# A Designed Nanobody Against Geomicrobium Acylphosphatase

The target is an acylphosphatase from an unclassified *Geomicrobium*. Residues are numbered sequentially along each chain.

Target sequence: MIIKKQMVASGRVQGVGFRQFVYEEAKKHHLYGSVRNRNDGAVDIEVEGTNEKVTEWVTRIKQGNGFSEIRELTSQETDEINHNKTFSIRYD

Starting nanobody: EVQLVESGGGLVQAGESLRLSCAASGSITSDDELGWYRQPPGKQREGVAAIFPGGIIRYAESVKGRFAISKANAKNTVYLQMNSLRPEDTAVYYCKVGRDRDTYWGQGTQVTVSS

Co-folded model of the target and the binder:
């Protein structure tokens, strides 16, 4: 079953390679969506995929890349994610 | 395209030092993320040391004070000096270059630290 989520990660998540880490893991789990830095220091994440793969992926990104530390990860279901069948790093 | 070749791995005794080198096929710029990652046996790849854009250097907590990352821009080479090695430092060590939206990895070099 395909799920769609919008998440906000806060903590030490900018300037530590976190967006690239999220992107690479998403590709490994065959997920669509995007990741981008917010102006307030948090990271916005949109993800679409099977519940199993999204759950595995969330567990992985919470473990971190060795430099990042998620203090809080909020998540909510969403109706629409504009991903064009890929996962991308956004810089806007 | 950036090709990365790691060298300097090997078998050492606990307490000894190794210096890893990573030669890049193209020019390294200040906008590149340069890093060393490792994959211990049976575990996920983890960050060890990195130089982020703006010259910000970060280390994993487990290696602070023992490892030092550096670069030689004229040689397009990134180094990892590993001192006071421990058996838990045993892993395949990978060099990473992050450029724009792309990430490049080397093939890895094995470091084994015997007790």
């Amino acid at each position: 079953m395909i799920i769609k989520k919008q998440m906000v990660a806060s903590g030490r998540v900018q300037g530590v390679g976190f967006r690239q880490f999220v992107y690479e893991e998403a590709k490994k789990h065959h997920l669509y969506g995007s990741v981008r830095n917010r102006n307030d220091g948090a990271v916005d994440i949109e993800v679409e995929g099977t519940n199993e793969k999204v759950t595995e992926w969330v567990t992985r990104i919470k473990q971190g890349n060795g430099f990042s530390e998620i203090r809080e990860l909020t998540s909510q279901e969403t109706d629409e994610i504009n991903h064009n069948k890929t996962f991308s790093i956004r810089y806007d | 395209e950036v090709q990365l070749v790691e060298s300097g791995g090997g078998l050492v005794q606990a307490g000894e030092s190794l210096r890893l080198s990573c030669a890049a096929s193209g020019s390294i710029t200040s906008d590149d993320e340069l890093g060393w990652y490792r994959q211990p046996p049976g575990k996920q790849r983890e960050g060890v040391a990195a130089i982020f854009p703006g010259g910000i250097i970060r280390y994993a907590e487990s290696v602070k004070g023992r490892f030092a990352i550096s670069k030689a821009n004229a040689k397009n080479t990134v180094y990892l000096q590993m001192n006071s090695l421990r058996p838990e430092d045993t892993a395949v060590y990978y060099c990473k270059v992050g450029r724009d939206r792309d990430t490049y990895w080397g093939q890895g070099t094995q470091v084994t630290v015997s007790s």

No laboratory measurements went into this account: the structures and the effects on binding are all computational predictions.

## CDR2 and CDR3

The first mutant carried four mutations: A50V and F52S in CDR2, the nanobody's second binding loop, and R101K and T103H in CDR3, its third. Predicted affinity decreased, so the starting design remained the current lead. F52S exchanged an aromatic ring for a small polar group, and R101K kept a positive charge. Neither the starting design nor the mutant could be placed reliably on the target, however, so no contacts were available to explain the fall.

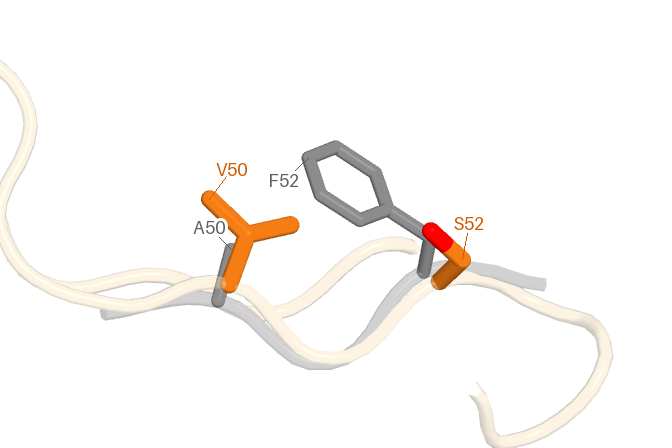
Close-up of F52S and A50V, with old side chains in gray, new ones in orange and the target's residues in blue; the old binder is laid onto the new pose, and no target residue is close enough to be drawn. These views use one predicted model apiece and draw its polar contacts as dashes; the discussion ignores those that don't recur across predictions.

The next mutant had a single mutation, Y59S, near the end of CDR2. Predicted affinity was essentially unchanged, and the current lead stayed as it was. The mutation removed a large aromatic side chain and left a small hydroxyl. That this cost nothing noticeable suggests the ring at position 59 was not contributing much, although again neither version had a dependable placement.

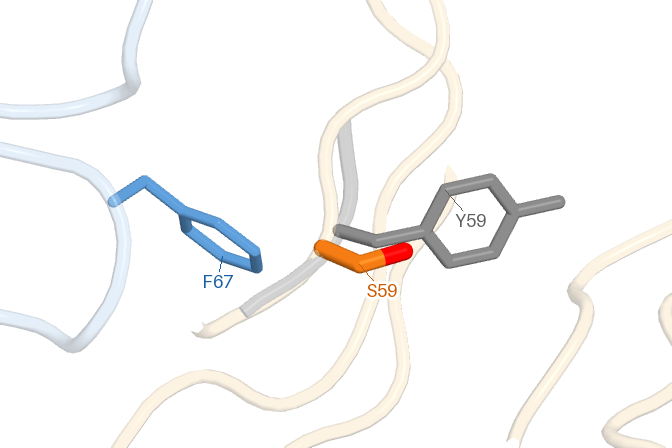
Close-up of Y59S, with the target's Phe67 drawn.

Y59V and R101Y were then tried together. Predicted affinity rose, and this mutant became the current lead. Its model could be read at the interface: the binder's Tyr101 lay against the target's Tyr23, Ser88 and Ile89, and its side chain hydrogen-bonded to the backbone of Ile89. Val59 made no lasting contact with the target. An aromatic side chain with a hydroxyl plausibly suits this mixed surface better than a charged arginine, but the two mutations were not separated.

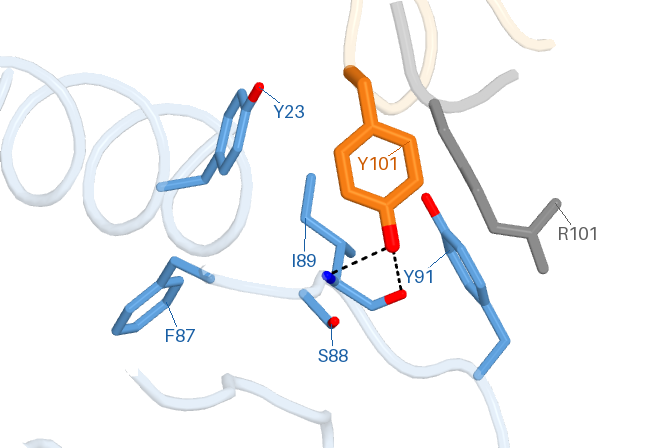
Close-up of R101Y, with the target's Tyr23, Phe87, Ser88, Ile89 and Tyr91 drawn.

Another mutant combined Y101L and T103S, both in CDR3. It was computed to be unfavorable, and the current lead was kept. In that lead, Tyr101 made the contacts just described, while Thr103 hydrogen-bonded to the target's Glu24. The mutant had no trustworthy placement, so the fate of these contacts is uncertain. Leucine is greasy but has neither ring nor hydroxyl, which may be part of the cost. Serine retains a hydroxyl, and its share in the result is unknown.

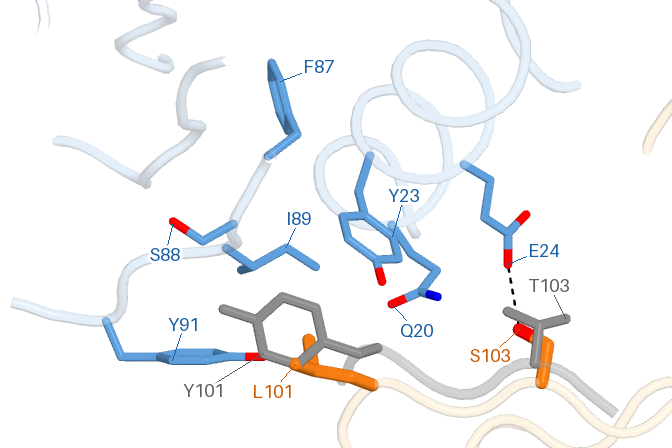
Close-up of Y101L and T103S, with target residues including Gln20, Tyr23, Glu24, Ser88 and Ile89 drawn.

## Around the target's Phe67

Four mutations came next: E33N in CDR1, F52N and R58F in CDR2, and G98N in CDR3. Predicted affinity fell sharply, and none was carried forward. In the current lead, Phe52 packed against the target's Gly15, Val16 and Phe67, and Arg58 covered Val16 and Phe67. Glu33 made only slight contact with Gly17, Gln20 and Phe67, as did Gly98 with Gln20. The mutant's model gave no reliable replacement for any of these. Losing the ring at position 52 may have mattered, since asparagine is small and polar, but four simultaneous mutations cannot be ranked.

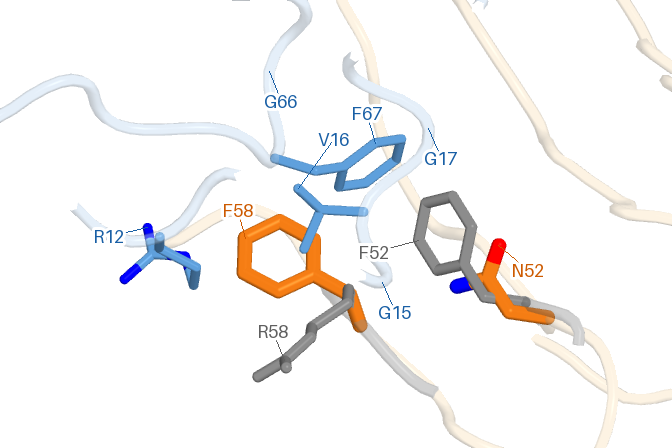
Close-up of R58F and F52N, the mutant laid onto the earlier design's pose, with target residues including Arg12, Gly15, Val16 and Phe67 drawn.

R58Y was tested alone. Predicted affinity again decreased by a large margin, and the current lead kept its arginine. Here the effect belongs to one position. Arg58 had lain along Val16 and Phe67, whereas the tyrosine mutant could not be placed with confidence. One possible reading is that a bulky, rigid ring is poorly accommodated here.

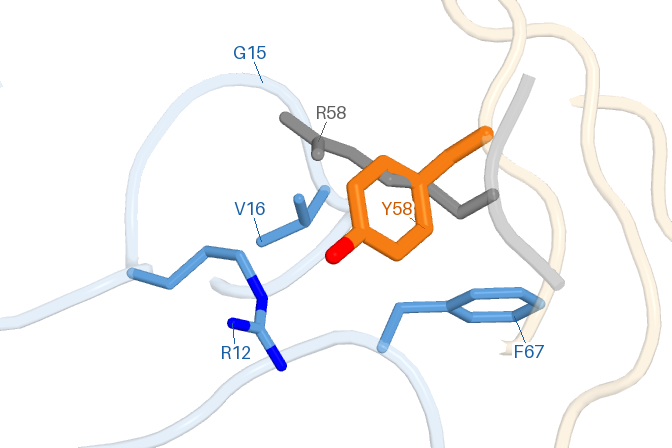
Close-up of R58Y, with the target's Arg12, Gly15, Val16 and Phe67 drawn.

F52T was paired with G98S. This mutant was computed to be strongly unfavorable and was set aside. Phe52's packing on Gly15, Val16 and Phe67 was no longer supported by a dependable model, nor was Gly98's light touch on Gln20. Threonine offers far less nonpolar surface than phenylalanine, a likely handicap beside Val16 and Phe67, though the serine at position 98 may also have contributed.

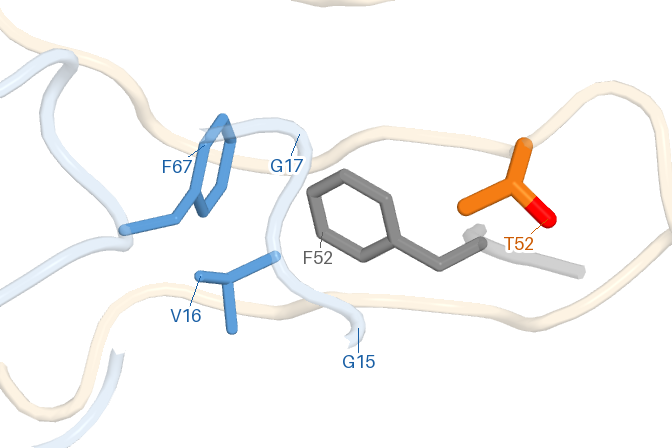
Close-up of F52T, with the target's Gly15, Val16, Gly17 and Phe67 drawn.

## CDR3, with CDR2 alongside

G98D and Y101Q were introduced together in CDR3. Predicted affinity fell, leaving the current lead in place. Gly98 had only grazed Gln20, while Tyr101 had packed on Tyr23, Ser88 and Ile89 and bonded to the Ile89 backbone. Glutamine can still form hydrogen bonds but has no aromatic surface, which may explain some of the loss. The new negative charge at position 98 is another candidate, and with no reliable placement the two cannot be told apart.

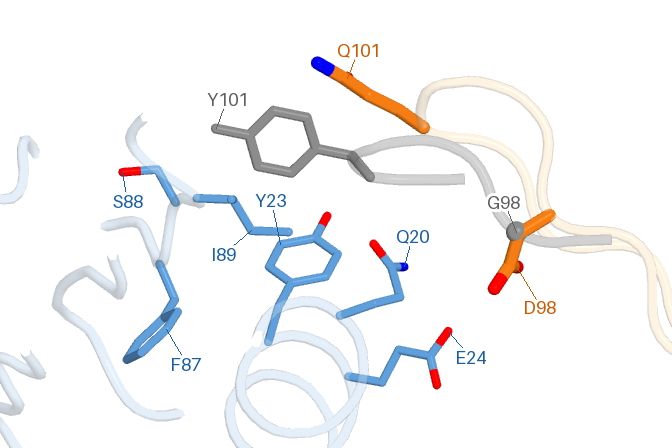
Close-up of Y101Q and G98D, with target residues including Gln20, Tyr23, Glu24, Ser88 and Ile89 drawn.

A broader mutant joined A50G and R58T in CDR2 with D100S and Y101R in CDR3. The drop in predicted affinity was large, and the current lead was retained. Before the change, Ala50 packed on Phe67, Arg58 on Val16 and Phe67, and Tyr101 on its patch around Ile89. Asp100 hydrogen-bonded to Tyr91 and, through its own backbone, to Gln20. None of these could be confirmed in the mutant. Three of the four new side chains were smaller than those they replaced, so reduced packing is a reasonable suspicion; Y101R also restored the starting design's arginine.

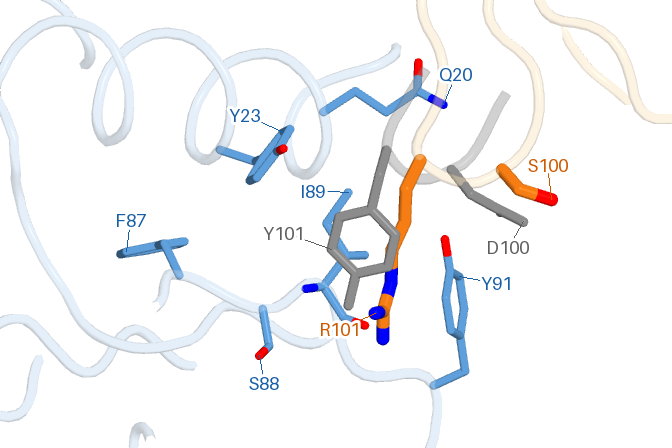
Close-up of Y101R and D100S, the mutant laid onto the earlier design's pose, with target residues including Gln20, Tyr23, Ser88, Ile89 and Tyr91 drawn.

F52D, R58K, D100N and Y101T formed the next set. It too was computed to be far less favorable, and the current lead stood. F52D put a negative charge where a phenylalanine had packed on Gly15, Val16 and Phe67, and Y101T removed the ring facing Tyr23 and Ile89. R58K, by contrast, preserved the positive charge. Loss of aromatic surface at two positions is a plausible cause, but no single mutation can be blamed, and the mutant's placement was unreliable.

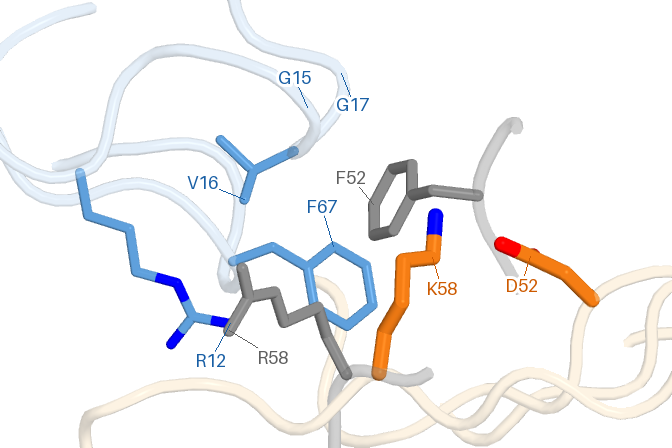
Close-up of R58K and F52D, with the target's Arg12, Gly15, Val16, Gly17 and Phe67 drawn.

T103W was made on its own in CDR3. Predicted affinity increased greatly, and the mutant became the current lead. Thr103 had offered a hydrogen bond to Glu24; Trp103 kept a bond to that residue and also packed on Gln20, Tyr23, Glu24 and Ile89. The neighborhood shifted as well. Lys96 gained a hydrogen bond to Gln20, as did the backbone of Arg99, while the backbone of Asp100 exchanged Gln20 for Tyr91. Tyr101 gave up its packing on Tyr23 and Ser88. The gain probably reflects the broad aromatic surface of tryptophan, which adds packing without sacrificing the polar link to Glu24.

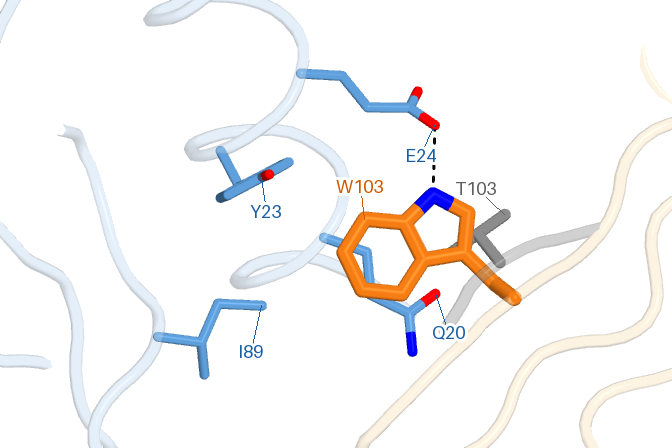
Close-up of T103W, the old binder laid onto the new pose, with the target's Gln20, Tyr23, Glu24 and Ile89 drawn.

## CDR1, CDR2 and position 100

The following mutant brought together D31I in CDR1, P53S and G55D in CDR2, and D100E in CDR3. Predicted affinity rose, and all four mutations passed into the current lead. Positions 31, 53 and 55 had no lasting target contact before or after. At position 100, aspartate's salt bridge with the target's Arg19 disappeared, although the backbone hydrogen bond to Tyr91 remained. Glutamate carries the same charge on a longer side chain. The listed contacts do not account for the improvement, and no one mutation can claim it.

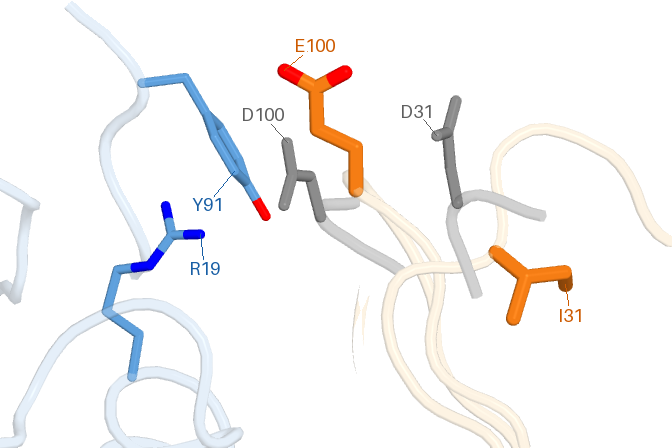
Close-up of D100E and D31I, with the target's Arg19 and Tyr91 drawn.

R58Q and E100W were examined as a pair. Predicted affinity declined, so neither was adopted. In the current lead, Arg58 packed on Arg12, Val16 and Phe67 despite sitting near the like charge of Arg12. Gln58 touched only Phe67. Trp100 kept the backbone bond to Tyr91 and added packing on that residue. The shorter glutamine's reduced contact may have outweighed the extra aromatic packing, though the pair leaves this open.

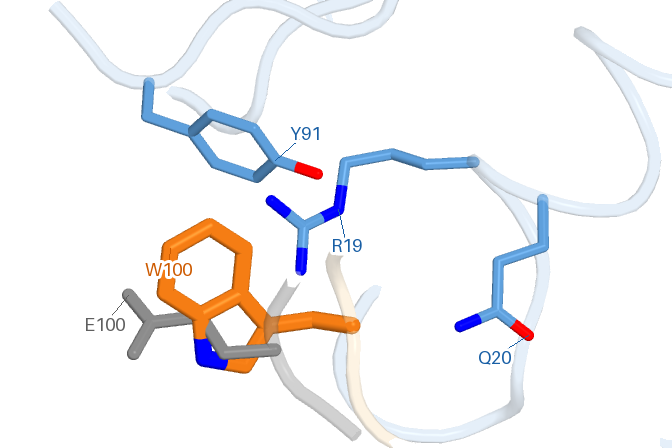
Close-up of E100W, with the target's Arg19, Gln20 and Tyr91 drawn.

## CDR2 beside the target's Val16

F52S and R58M were combined in CDR2. Predicted affinity fell steeply, and the current lead was unchanged. Ser52 held none of Phe52's contacts with Gly15, Val16 and Phe67. Met58 still packed on Val16 and Phe67 but no longer on Arg12. The small polar serine probably left nonpolar surface uncovered, yet the methionine's part was not isolated.

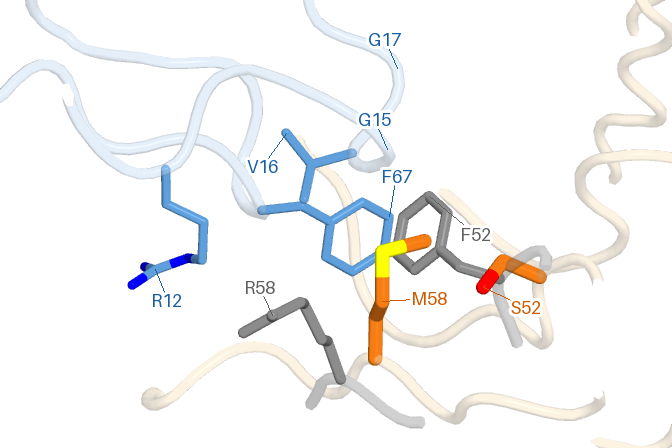
Close-up of R58M and F52S, with the target's Arg12, Gly15, Val16, Gly17 and Phe67 drawn.

F52Y was next joined by K96R in CDR3. The combination was computed to be highly unfavorable and went no further. Tyr52 gained a side-chain hydrogen bond to the backbone of Val16 and still packed on that residue, but lost Gly15 and Phe67. Arg96 replaced Lys96's hydrogen bond to Gln20 with a salt bridge to Glu24. The new polar contacts apparently did not repay what was lost, but which mutation cost more is unresolved.

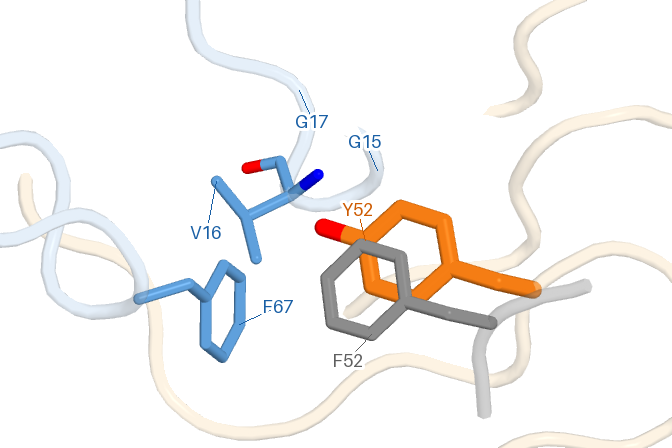
Close-up of F52Y, with the target's Gly15, Val16, Gly17 and Phe67 drawn.

R58I was tried alone. Predicted affinity held about level, and the current lead kept Arg58. Ile58 packed on Arg12 and Phe67 but not on Val16. Removing a positive charge from the vicinity of Arg12 may have offset the lost packing.

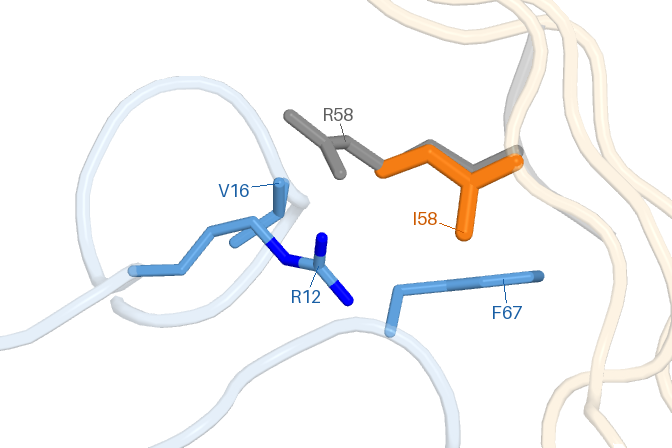
Close-up of R58I, with the target's Arg12, Val16 and Phe67 drawn.

## The whole interface

The best design was therefore the mutant that added D31I, P53S, G55D and D100E to the earlier gains Y59V, R101Y and T103W. Its predicted affinity was far above that of the starting design, and its interface was modelled with confidence.

Final sequence: EVQLVESGGGLVQAGESLRLSCAASGSITSIDELGWYRQPPGKQREGVAAIFSGDIIRVAESVKGRFAISKANAKNTVYLQMNSLRPEDTAVYYCKVGREYDWYWGQGTQVTVSS

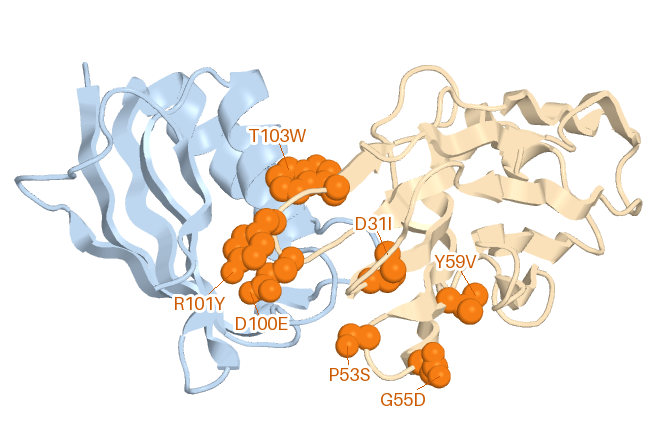
The whole final complex, with the target in pale blue, the binder in pale orange and the side chains that differ from the start shown as orange spheres.

## What this target wants from a binder

The predictions favor two aromatic anchors. At position 103, tryptophan has the clearest support, because it was tested alone: it covers the target's Gln20, Tyr23 and Ile89 while keeping a hydrogen bond to Glu24. At position 52, they favor phenylalanine against Gly15, Val16 and Phe67. Small, polar or acidic replacements, and even tyrosine, all accompanied losses, though always alongside other mutations.

Position 101 favors tyrosine. It arrived in an improving pair, and leucine, glutamine, arginine and threonine each appeared in weaker combinations. Position 58 needs a side chain that can lie along Phe67: arginine and isoleucine scored alike, whereas tyrosine alone was strongly disfavored. Charge is therefore not essential there.

At position 100, the backbone bond to Tyr91 persisted with aspartate, glutamate and tryptophan; glutamate is favored only as part of a group. Lys96 reaches Gln20, and glycine at 98 is the cautious choice, since every replacement came in a losing combination. Framework residues also contribute: Tyr37 packs on Phe67, Arg45 and Gly47 make backbone hydrogen bonds to Arg60 and Asn65, and Trp105 contacts Glu24. None of these was varied.

What to avoid, on these predictions, is giving up nonpolar surface near Val16 and Phe67 for polar groups, or assuming that a new hydrogen bond or salt bridge will make up for lost packing.